Target, the MPT51/MPB51 antigen of Mycobacterium tuberculosis: AEPTAKAAPYENLMVPSPSMGRDIPVAFLAGGPHAVYLLDAFNAGPDVSNWVTAGNAMNTLAGKGISVVAPAGGAYSMYTNWEQDGSKQWDTFLSAELPDWLAANRGLAPGGHAAVGAAQGGYGAMALAAFHPDRFGFAGSMSGFLYPSNTTTNGAIAAGMQQFGGVDTNGMWGAPQLGRWKWHDPWVHASLLAQNNTRVWVWSPTNPGASDPAAMIGQAAEAMGNSRMFYNQYRSVGGHNGHFDFPASGDNGWGSWAPQLGAMSGDIVGAIR

Starting binder: MKLEETIKLAKKYKKNPKKFSKLMREFKKEFGEYRKYLRKKYSEEEVEKLLEKYYKLYLRVFGNE

Predicted complex (target, then binder):
């Protein structure tokens, strides 16, 4: 077995976001013209991505010929553009401002990247690939909500974000009955992922461990069923470029997500290097 | 580009994934700008009613419906 590599030095960038009116902290490891963007779970760290502090991402991905991009500060944002909160324009940041900045300032390619995330970040990764195929050709989701407009699921998301994040999802995508949740929904847009031949990687345990408060455990169980509904839709619309794993056990937390990044890494590299 | 014009182009380029995806994003951008414009002039209830047809149009063209 090869010896464990020392952690590669990574930069702590402050990347301007004109749409959000502030600089976003981004952990960046240079490694090639194409990058994997790593998106945090709901409890995202404000200054450093949890993929760095808890996910072991820089060690896992160092030396593989790809760059690593891990923005912080996205707690309880769903990594989307909020209709009624201009400070939450995460889709614009991740799909335009950040890749443009990295291309201009660090020599990255304008597209051909991967997006990978856990929980809200799993949703975010899949949405980025579905809606911005010119930027992202790979989407990895761990415990993600890949059919968020499903009625039971939209309720669980709204309740959890209110209770633990203090935010009202009516300000995000409007009340669910108005229909705009469907505009943001990877399940609704599964044919785009299939048609663009996006590589998808989905992991969600059937019986997630108790690593979170009871409401977050309920969200993790909902994420599994929700991801299975996405799987069924993806296959029904002709999707054939995906890895789907719904194991009997697993932790809805960094104890599972960190090793899953390792398990996914060869597929990421093969898709974007 | 006008929302209805963008939809007509998306229908035309349905079998061209790159153009189709670009038109999807243009529609969302144009919709957001139009919605913001309307909210300066109308109540939220009136705005949502005025935009309802575009919600349905989007789903018919870009969704799995």
């Amino acid at each position: 077995a090869e010896p464990t590599a020392k952690a590669a030095p990574y930069e702590n960038l402050m990347v301007p976001s004109p749409s959000m009116g502030r600089d976003i902290p981004v952990a960046f490891l240079a490694g090639g013209p194409h990058a994997v963007y790593l998106l945090d779970a709901f409890n995202a760290g404000p200054d450093v991505s949890n993929w760095v502090t808890a996910g072991n991402a820089m060690n896992t991905l160092a030396g593989k010929g790809i760059s690593v991009v891990a923005p912080a500060g996205g707690a309880y944002s769903m990594y989307t553009n909020w209709e009624q909160d201009g400070s939450k324009q995460w889709d614009t940041f991740l799909s335009a401002e950040l890749p443009d900045w990295l291309a201009a300032n660090r020599g990255l390619a304008p597209g051909g990247h991967a997006a990978v995330g856990a929980a809200q970040g799993g949703y975010g990764a899949m949405a980025l690939a579905a809606f911005h195929p010119d930027r992202f050709g790979f989407a990895g989701s761990m415990s993600g909500f890949l059919y968020p407009s499903n009625t039971t699921t939209n309720g669980a998301i709204a309740a959890g974000m209110q209770q633990f994040g203090g935010v009202d999802t009516n300000g995000m995508w409007g009340a669910p009955q108005l229909g705009r949740w469907k505009w943001h929904d990877p399940w609704v847009h599964a044919s785009l992922l299939a048609q663009n031949n996006t590589r998808v990687w989905v992991w969600s345990p059937t019986n997630p461990g108790a690593s979170d408060p009871a409401a977050m455990i309920g969200q993790a169980a909902e994420a599994m069923g929700n991801s299975r509904m996405f799987y069924n839709q993806y296959r029904s619309v002709g999707g054939h470029n995906g890895h789907f794993d719904f194991p009997a056990s697993g932790d809805n937390g960094w104890g599972s997500w960190a090793p899953q990044l390792g398990a996914m890494s060869g597929d990421i590299v093969g898709a974007i290097r | 580009m006008k929302l209805e014009e963008t939809i007509k182009l998306a229908k035309k380029y349905k079998k061209n994934p790159k153009k189709f995806s670009k038109l999807m994003r243009e529609f969302k951008k144009e919709f957001g700008e139009y919605r913001k414009y309307l909210r300066k002039k109308y109540s939220e209830e009136e705005v949502e009613k005025l935009l309802e047809k575009y919600y349905k149009l989007y789903l018919r063209v870009f969704g799995n419906e």

All structures and binding outcomes here are computer predictions, not measurements.

## Round 1: position 58

The binder received arginine in place of Tyr58, which lay against the target's Trp183 and His189 and hydrogen-bonded to that histidine. Predicted affinity was far lower, and the starting design was kept. No reliable bound arrangement emerged. A flexible, charged side chain was probably a poor substitute for a ring among these aromatic residues.

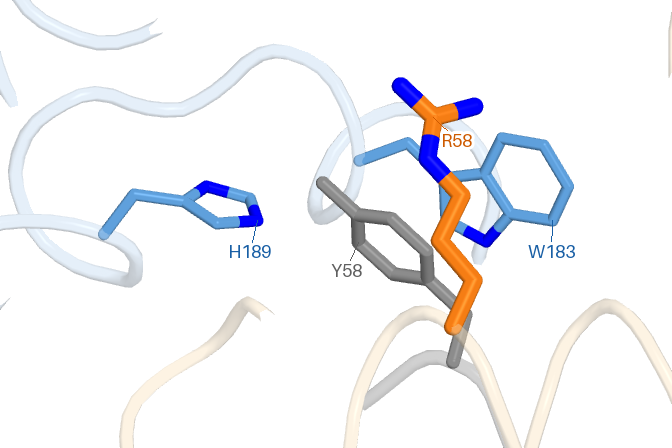
Arginine in place of Tyr58 near the target's Trp183 and His189, with the old side chain gray, the new one orange and target residues blue. Here and below, any dashes link polar atoms that lie close in one sampled model; the text goes by what most predictions agree on, which may be fewer bonds.

## Round 2: position 55

Arginine went in place of the binder's Tyr55, which hydrogen-bonded to the target's Arg180 and rested on both it and Trp183. The variant was expected to be a much weaker binder and was dropped. It could not be docked convincingly, perhaps because it brought a long, positive side chain up against Arg180 and nearby Lys182 of the target.

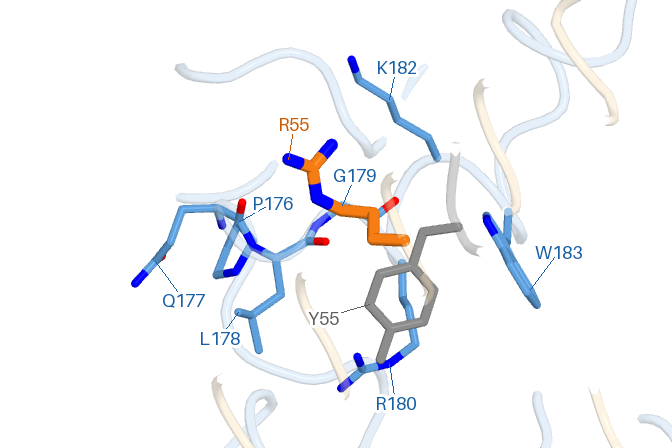
Arginine in place of Tyr55, overlaid on the earlier pose near the target's Leu178, Arg180, Lys182 and Trp183.

## Round 3: positions 14, 25 and 55

The binder took methionine in place of Lys14, glutamine in place of Arg25 and valine in place of Tyr55. Lys14 only grazed the target's Gln195, while Tyr55 lay on Arg180 and Trp183. Arg25 hydrogen-bonded to the target's Phe131 backbone, leaned on His132 and formed a salt bridge with Asp134.

The combination was predicted to be very harmful and was discarded. With no trustworthy complex to inspect, blame could not be assigned, although glutamine cannot form a salt bridge and valine is a poor helix former.

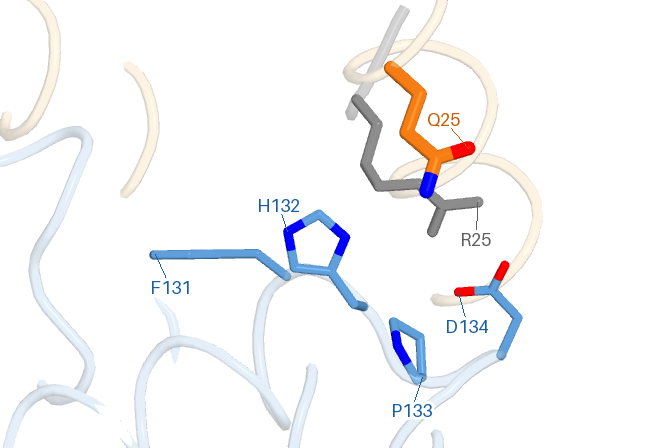
Glutamine in place of Arg25, overlaid on the earlier pose beside target residues Phe131 to Asp134.

## Round 4: positions 44, 63 and 65

This binder carried valine in place of Glu44, alanine in place of Gly63 and histidine in place of Glu65. Glu44 had no stable target contact, Gly63 brushed the target's Val188, and Glu65 formed a salt bridge with Lys182.

It was predicted to bind worse, so the starting design stood. Val44 and Ala63 barely reached the target's Gln84 and Val188, respectively, while His65 made backbone hydrogen bonds with Ser191 and Gln195. Losing the salt bridge may have outweighed these additions, but no mutation was tested separately.

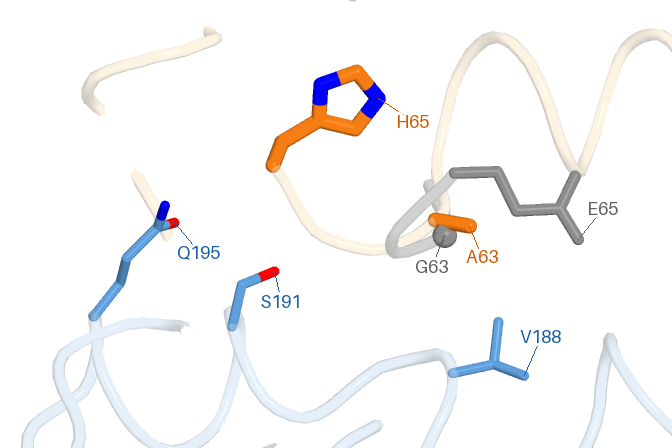
Histidine in place of Glu65 and alanine in place of Gly63 near the target's Val188, Ser191 and Gln195, with the old binder overlaid on the new pose.

## Round 5: positions 44, 48 and 59

The binder mutations were arginine in place of Glu44, lysine in place of Glu48 and phenylalanine in place of Leu59. Glu44 made no lasting contact, Glu48 touched the target's Leu178 and paired with Arg180, and Leu59 rested on Lys182.

Predicted affinity fell sharply, and none was retained. The binding mode was left unresolved. Turning the attraction to the target's Arg180 into repulsion was a plausible cause, though the other mutations may have contributed.

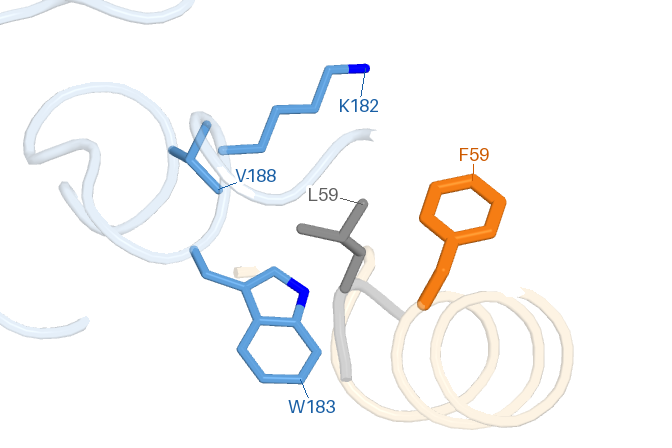
Phenylalanine in place of Leu59, overlaid on the earlier pose near the target's Lys182, Trp183 and Val188.

## Round 6: positions 24, 55 and 59

The binder took leucine in place of Met24, glycine in place of Tyr55 and tyrosine in place of Leu59. Met24 sat against the target's Phe131 and Leu192, Tyr55 against Arg180 and Trp183, and Leu59 against Lys182.

This variant was expected to be a stronger binder and became the best design so far. Leu24 lightly touched the target's His189 and Leu192, the Gly55 backbone hydrogen-bonded to Trp183, and Tyr59 covered Lys182 and Val188. The target's Asp134 switched its salt bridge from the binder's Arg25 to Lys18. The binder's Ser21 and Phe31 gained packing on Phe131 and Arg180, respectively, while its Asn64 left Val188.

Removing the side chain at 55 may have let the helix settle closer to the target's Trp183, but the credit belonged to the mutations as a set.

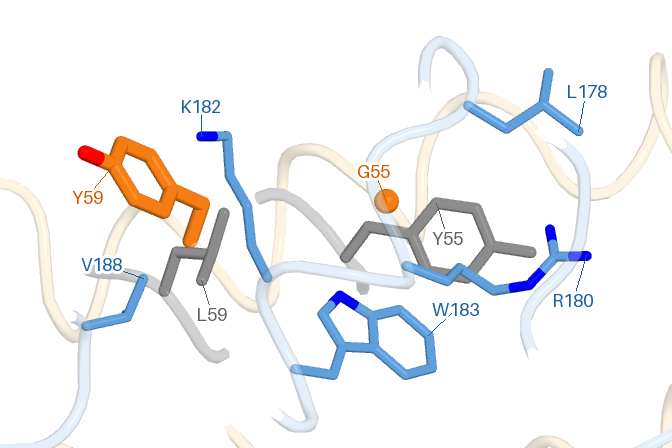
Glycine in place of Tyr55 and tyrosine in place of Leu59, with the target's Leu178, Arg180, Lys182, Trp183 and Val188.

## Round 7: position 54

Isoleucine was put in place of the binder's Tyr54, which only skimmed the target's Trp183. The mutation was predicted to be very harmful and was not kept. Ile54 touched Trp183 just as faintly, but the binder's Phe62 lost its packing on the target's Val188 and His189. The direct contacts explained little; the tyrosine may have helped hold its helix in position.

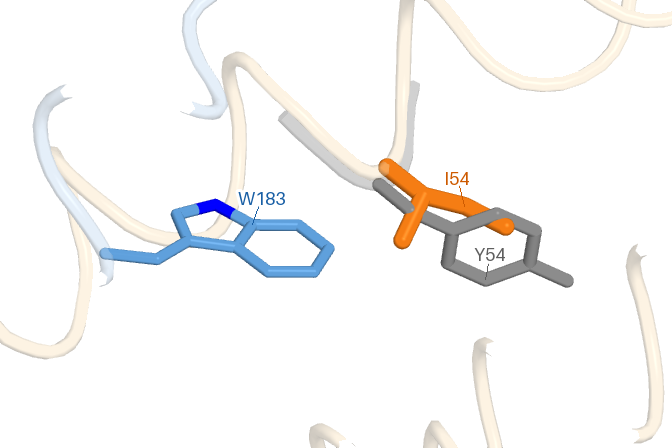
Isoleucine in place of Tyr54 beside the target's Trp183.

## Round 8: position 58

The binder received phenylalanine in place of Tyr58, whose ring lay on the target's Trp183 and His189 and which hydrogen-bonded to His189 and the Trp183 backbone. Predicted affinity was higher, making this the best design so far.

Phe58 now rested on the target's Lys182. The binder's Pro17, Leu24 and Lys28 gained packing on the target's Leu192, Phe131 and His184, respectively, while its Gly55 lost the hydrogen bond to Trp183 and its Tyr59 and Phe62 left Val188. The hydroxyl was apparently dispensable, and a ring without it may have let the neighboring helix sit more snugly.

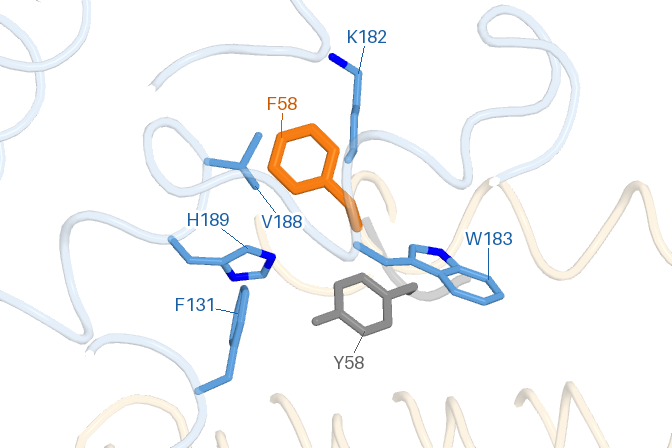
Phenylalanine in place of Tyr58, with the target's Phe131, Lys182, Trp183, Val188 and His189.

## Round 9: position 21

Asparagine went in place of the binder's Ser21, which hydrogen-bonded to the target's Ala130 backbone and nestled against Phe131 and Pro133. The variant was predicted to bind far worse, leaving the round 8 design ahead. No dependable pose was found. Asparagine can also donate a hydrogen bond, but it was probably too large for this spot.

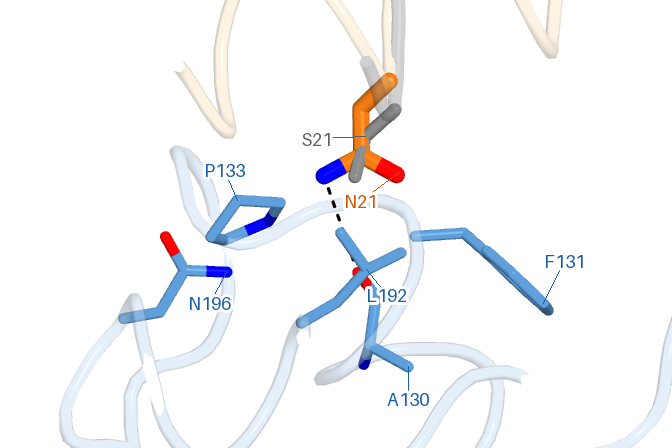
Asparagine in place of Ser21 near the target's Ala130, Phe131, Pro133, Leu192 and Asn196.

## Round 10: positions 17, 21 and 44

The binder took glutamine in place of Pro17, phenylalanine in place of Ser21 and leucine in place of Glu44. Pro17 lay on the target's Leu192, Gln195 and Asn196, Ser21 bonded to the Ala130 backbone, and Glu44 by now hydrogen-bonded to Gln84.

A much weaker binder was expected, and the set was rejected. Its placement on the target was uncertain. Crowding at 21 would agree with round 9, although the other mutations also replaced contacting residues.

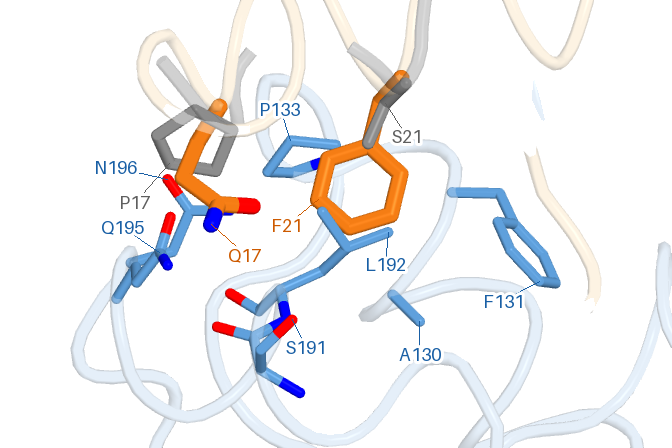
Phenylalanine in place of Ser21 and glutamine in place of Pro17, overlaid on the earlier pose near the target's Ala130, Phe131, Pro133, Leu192, Gln195 and Asn196.

## Round 11: position 21

Aspartate was tried in place of the binder's Ser21, the hydrogen-bond partner of the target's Ala130 backbone. Predicted affinity dropped steeply, so serine stayed. Again no credible complex formed. Besides being larger, aspartate cannot normally donate a hydrogen bond to a backbone carbonyl, and its charge was probably costly to bury.

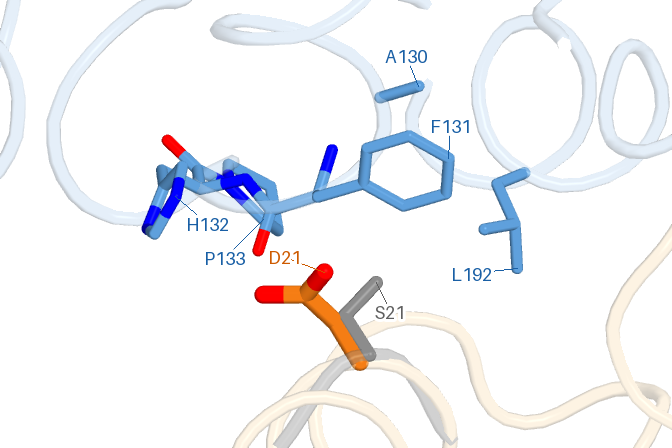
Aspartate in place of Ser21, overlaid on the earlier pose near target residues Ala130 to Pro133 and Leu192.

## Round 12: position 58

The binder received isoleucine in place of Phe58, which rested on the target's Lys182. It was predicted to bind worse, and phenylalanine was retained. Ile58 contacted the target's Trp183 instead, while the binder's Tyr54 lost its packing on that tryptophan. Hydrophobicity alone seemed insufficient here, and a flat ring probably fitted better than a branched chain.

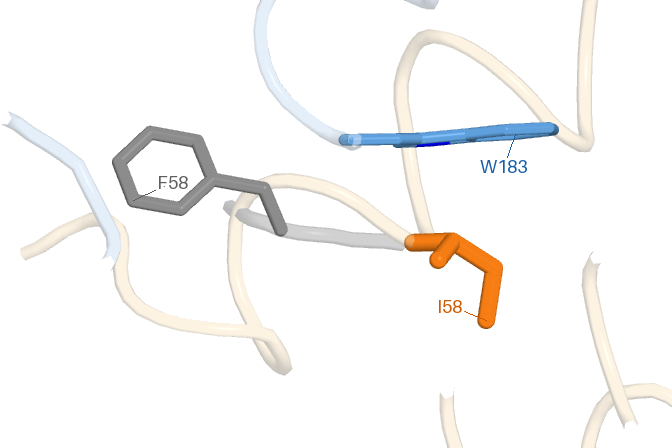
Isoleucine in place of Phe58 beside the target's Trp183, with the old binder overlaid on the new pose.

## Round 13: positions 35, 52 and 55

This binder carried glutamine in place of Arg35, leucine in place of Glu52 and isoleucine in place of Gly55. Arg35 formed a salt bridge with the target's Glu83 and touched Gln84, though it sat near the like-charged Arg180. Glu52 had no consistent contact, and Gly55 lay just within reach of the target's Leu178 to Arg180 and Trp183.

Together they were predicted to be very harmful and were dropped. No clear binding mode remained. The lost salt bridge or a branched side chain at 55 could each have been responsible.

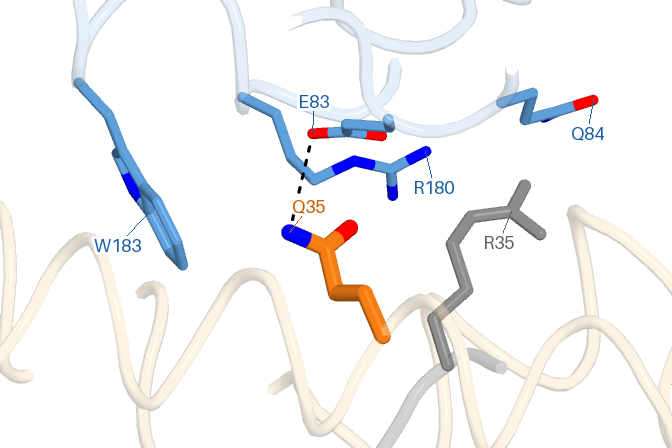
Glutamine in place of Arg35, with the target's Glu83, Gln84, Arg180 and Trp183.

## Round 14: positions 54, 58 and 59

The binder took asparagine in place of Tyr54, histidine in place of Phe58 and leucine in place of Tyr59. Tyr54 packed against the target's Trp183, and the other two against Lys182.

Predicted affinity was far lower, and the best design so far was unchanged. The variant found no convincing seat on the target. Shrinking these rings or making them polar probably eroded the packing, consistent with the single mutations at 54 and 58.

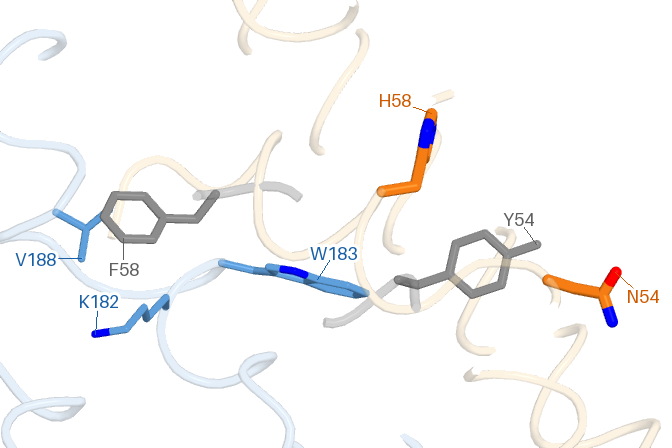
Histidine in place of Phe58 and asparagine in place of Tyr54, overlaid on the earlier pose near the target's Lys182, Trp183 and Val188.

## Round 15: positions 21, 52 and 58

The binder mutations were glycine in place of Ser21, phenylalanine in place of Glu52 and glutamine in place of Phe58. Ser21 bonded to the target's Ala130 backbone, Glu52 had no steady partner, and Phe58 lay on Lys182.

The variant was expected to be a far weaker binder and was set aside. Its bound structure was unreliable. Losing the serine hydroxyl, the ring at 58 or both might account for this.

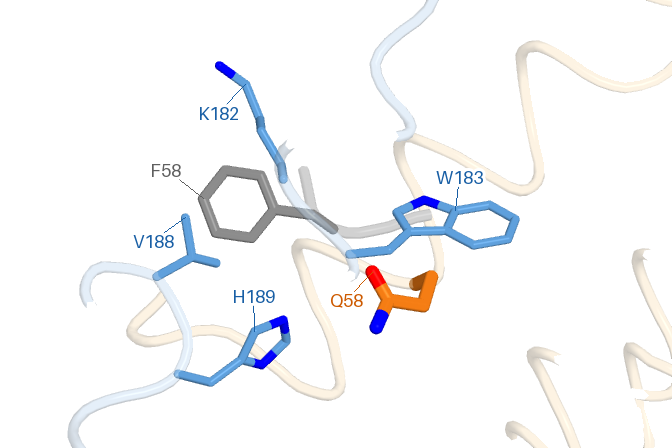
Glutamine in place of Phe58 near the target's Lys182, Trp183, Val188 and His189.

## Round 16: positions 25, 27 and 35

The binder received glutamate in place of Arg25, tyrosine in place of Phe27 and histidine in place of Arg35. Arg25 bonded to the target's Phe131 backbone and touched His132, Phe27 lay on Trp183, and Arg35 paired with Glu83.

This set was predicted to bind worse and was not adopted. Glu25 packed against the target's Phe131 and His132 but lacked the hydrogen bond and sat near the like-charged Asp91. Tyr27 stayed on Trp183, and His35 touched Glu83 without a salt bridge. Poorer charge matching was a likely cause, though it was not isolated.

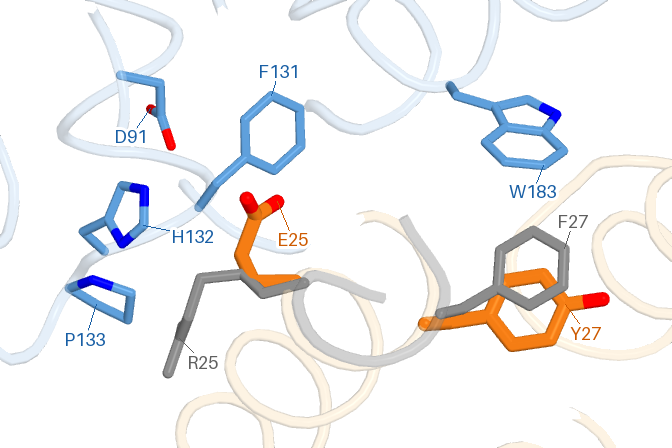
Glutamate in place of Arg25 and tyrosine in place of Phe27, with the target's Asp91, Phe131, His132, Pro133 and Trp183.

## Round 17: positions 21, 44 and 57

This binder had leucine in place of Ser21, serine in place of Glu44 and valine in place of Leu57. Ser21 and Glu44 hydrogen-bonded to the target's Ala130 and Gln84, respectively, and Leu57 grazed Trp183.

Predicted affinity was much lower, and none was carried forward. No pose could be trusted. The result matched the other replacements of Ser21, without clearing the accompanying mutations.

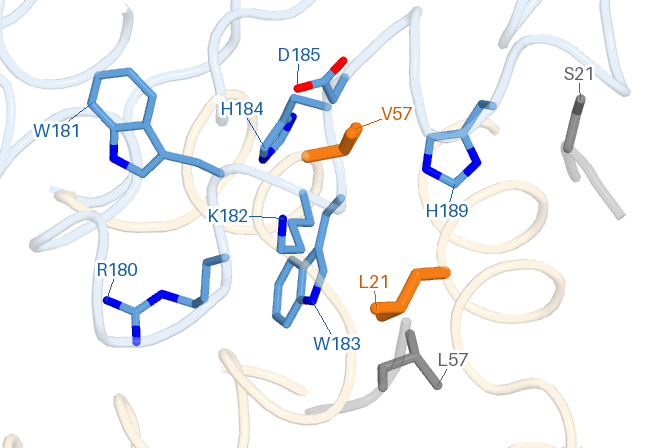
Leucine in place of Ser21 and valine in place of Leu57, overlaid on the earlier pose with target residues Arg180 to Asp185 and His189.

## Round 18: position 24

Glutamine went in place of the binder's Leu24, which rested on the target's Phe131. The mutation was predicted to be very harmful, so leucine stayed. Gln24 still touched Phe131 and added a hydrogen bond to His189, but the binder shifted: its Pro17 left the target's Leu192, and its Ser21 lost Ala130 and Phe131. A polar group in this greasy patch seemed to gain its bond at the expense of the surrounding fit.

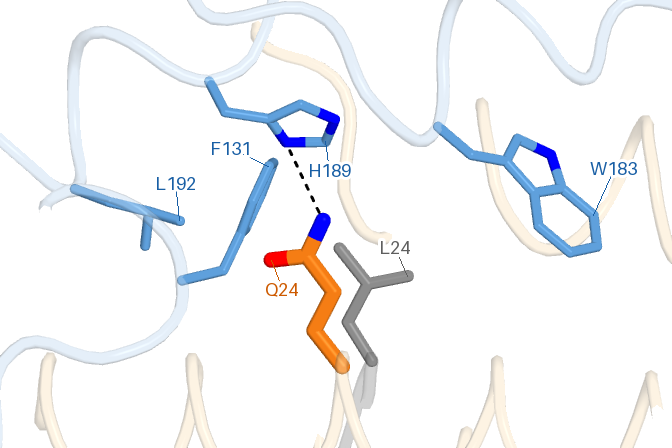
Glutamine in place of Leu24, with the target's Phe131, Trp183, His189 and Leu192.

## What the predictions favored

The best design overall came from round 8 and carried Leu24, Gly55, Phe58 and Tyr59. It had a confidently modelled interface and was predicted to bind far better than the starting design.

Final binder: MKLEETIKLAKKYKKNPKKFSKLLREFKKEFGEYRKYLRKKYSEEEVEKLLEKYGKLFYRVFGNE

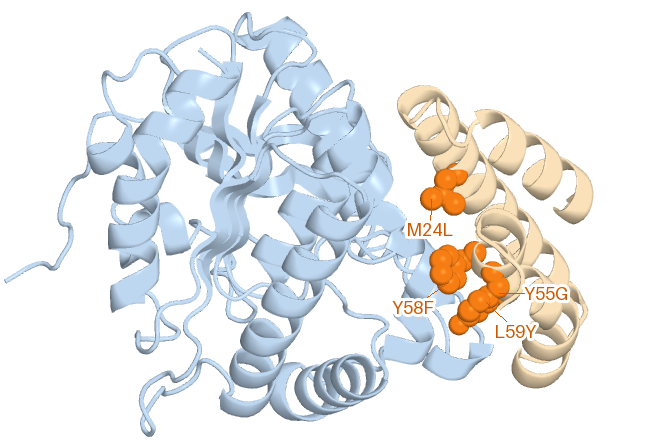
The final complex, with the target pale blue, the binder pale orange and the side chains that differ from the start as orange spheres.

The predictions favored aromatic packing around the target's Lys182 and Trp183. The binder's Phe27, Phe31 and Tyr54, along with Lys28, surrounded the tryptophan, while Phe58 and Tyr59 covered the lysine. Position 58 did best with phenylalanine, and 54 preferred tyrosine to isoleucine. Glycine at 55 belonged to a helpful set, whereas every variant with arginine, valine or isoleucine there fared badly.

Near the target's Phe131 and Leu192, the predictions favored a small hydroxyl side chain at binder position 21 and a nonpolar one at 24, supported by Pro17 and Phe20. Around the edges, the binder's Lys18, Arg35 and Glu48 paired with the target's Asp134, Glu83 and Arg180, and its Arg25 bonded to the Phe131 backbone, although none of these was tested alone. The changes to avoid were larger or charged residues at 21, a polar residue at 24, loss of the rings at 54 or 58, and probably charges that repel the target's Arg180 or Asp91.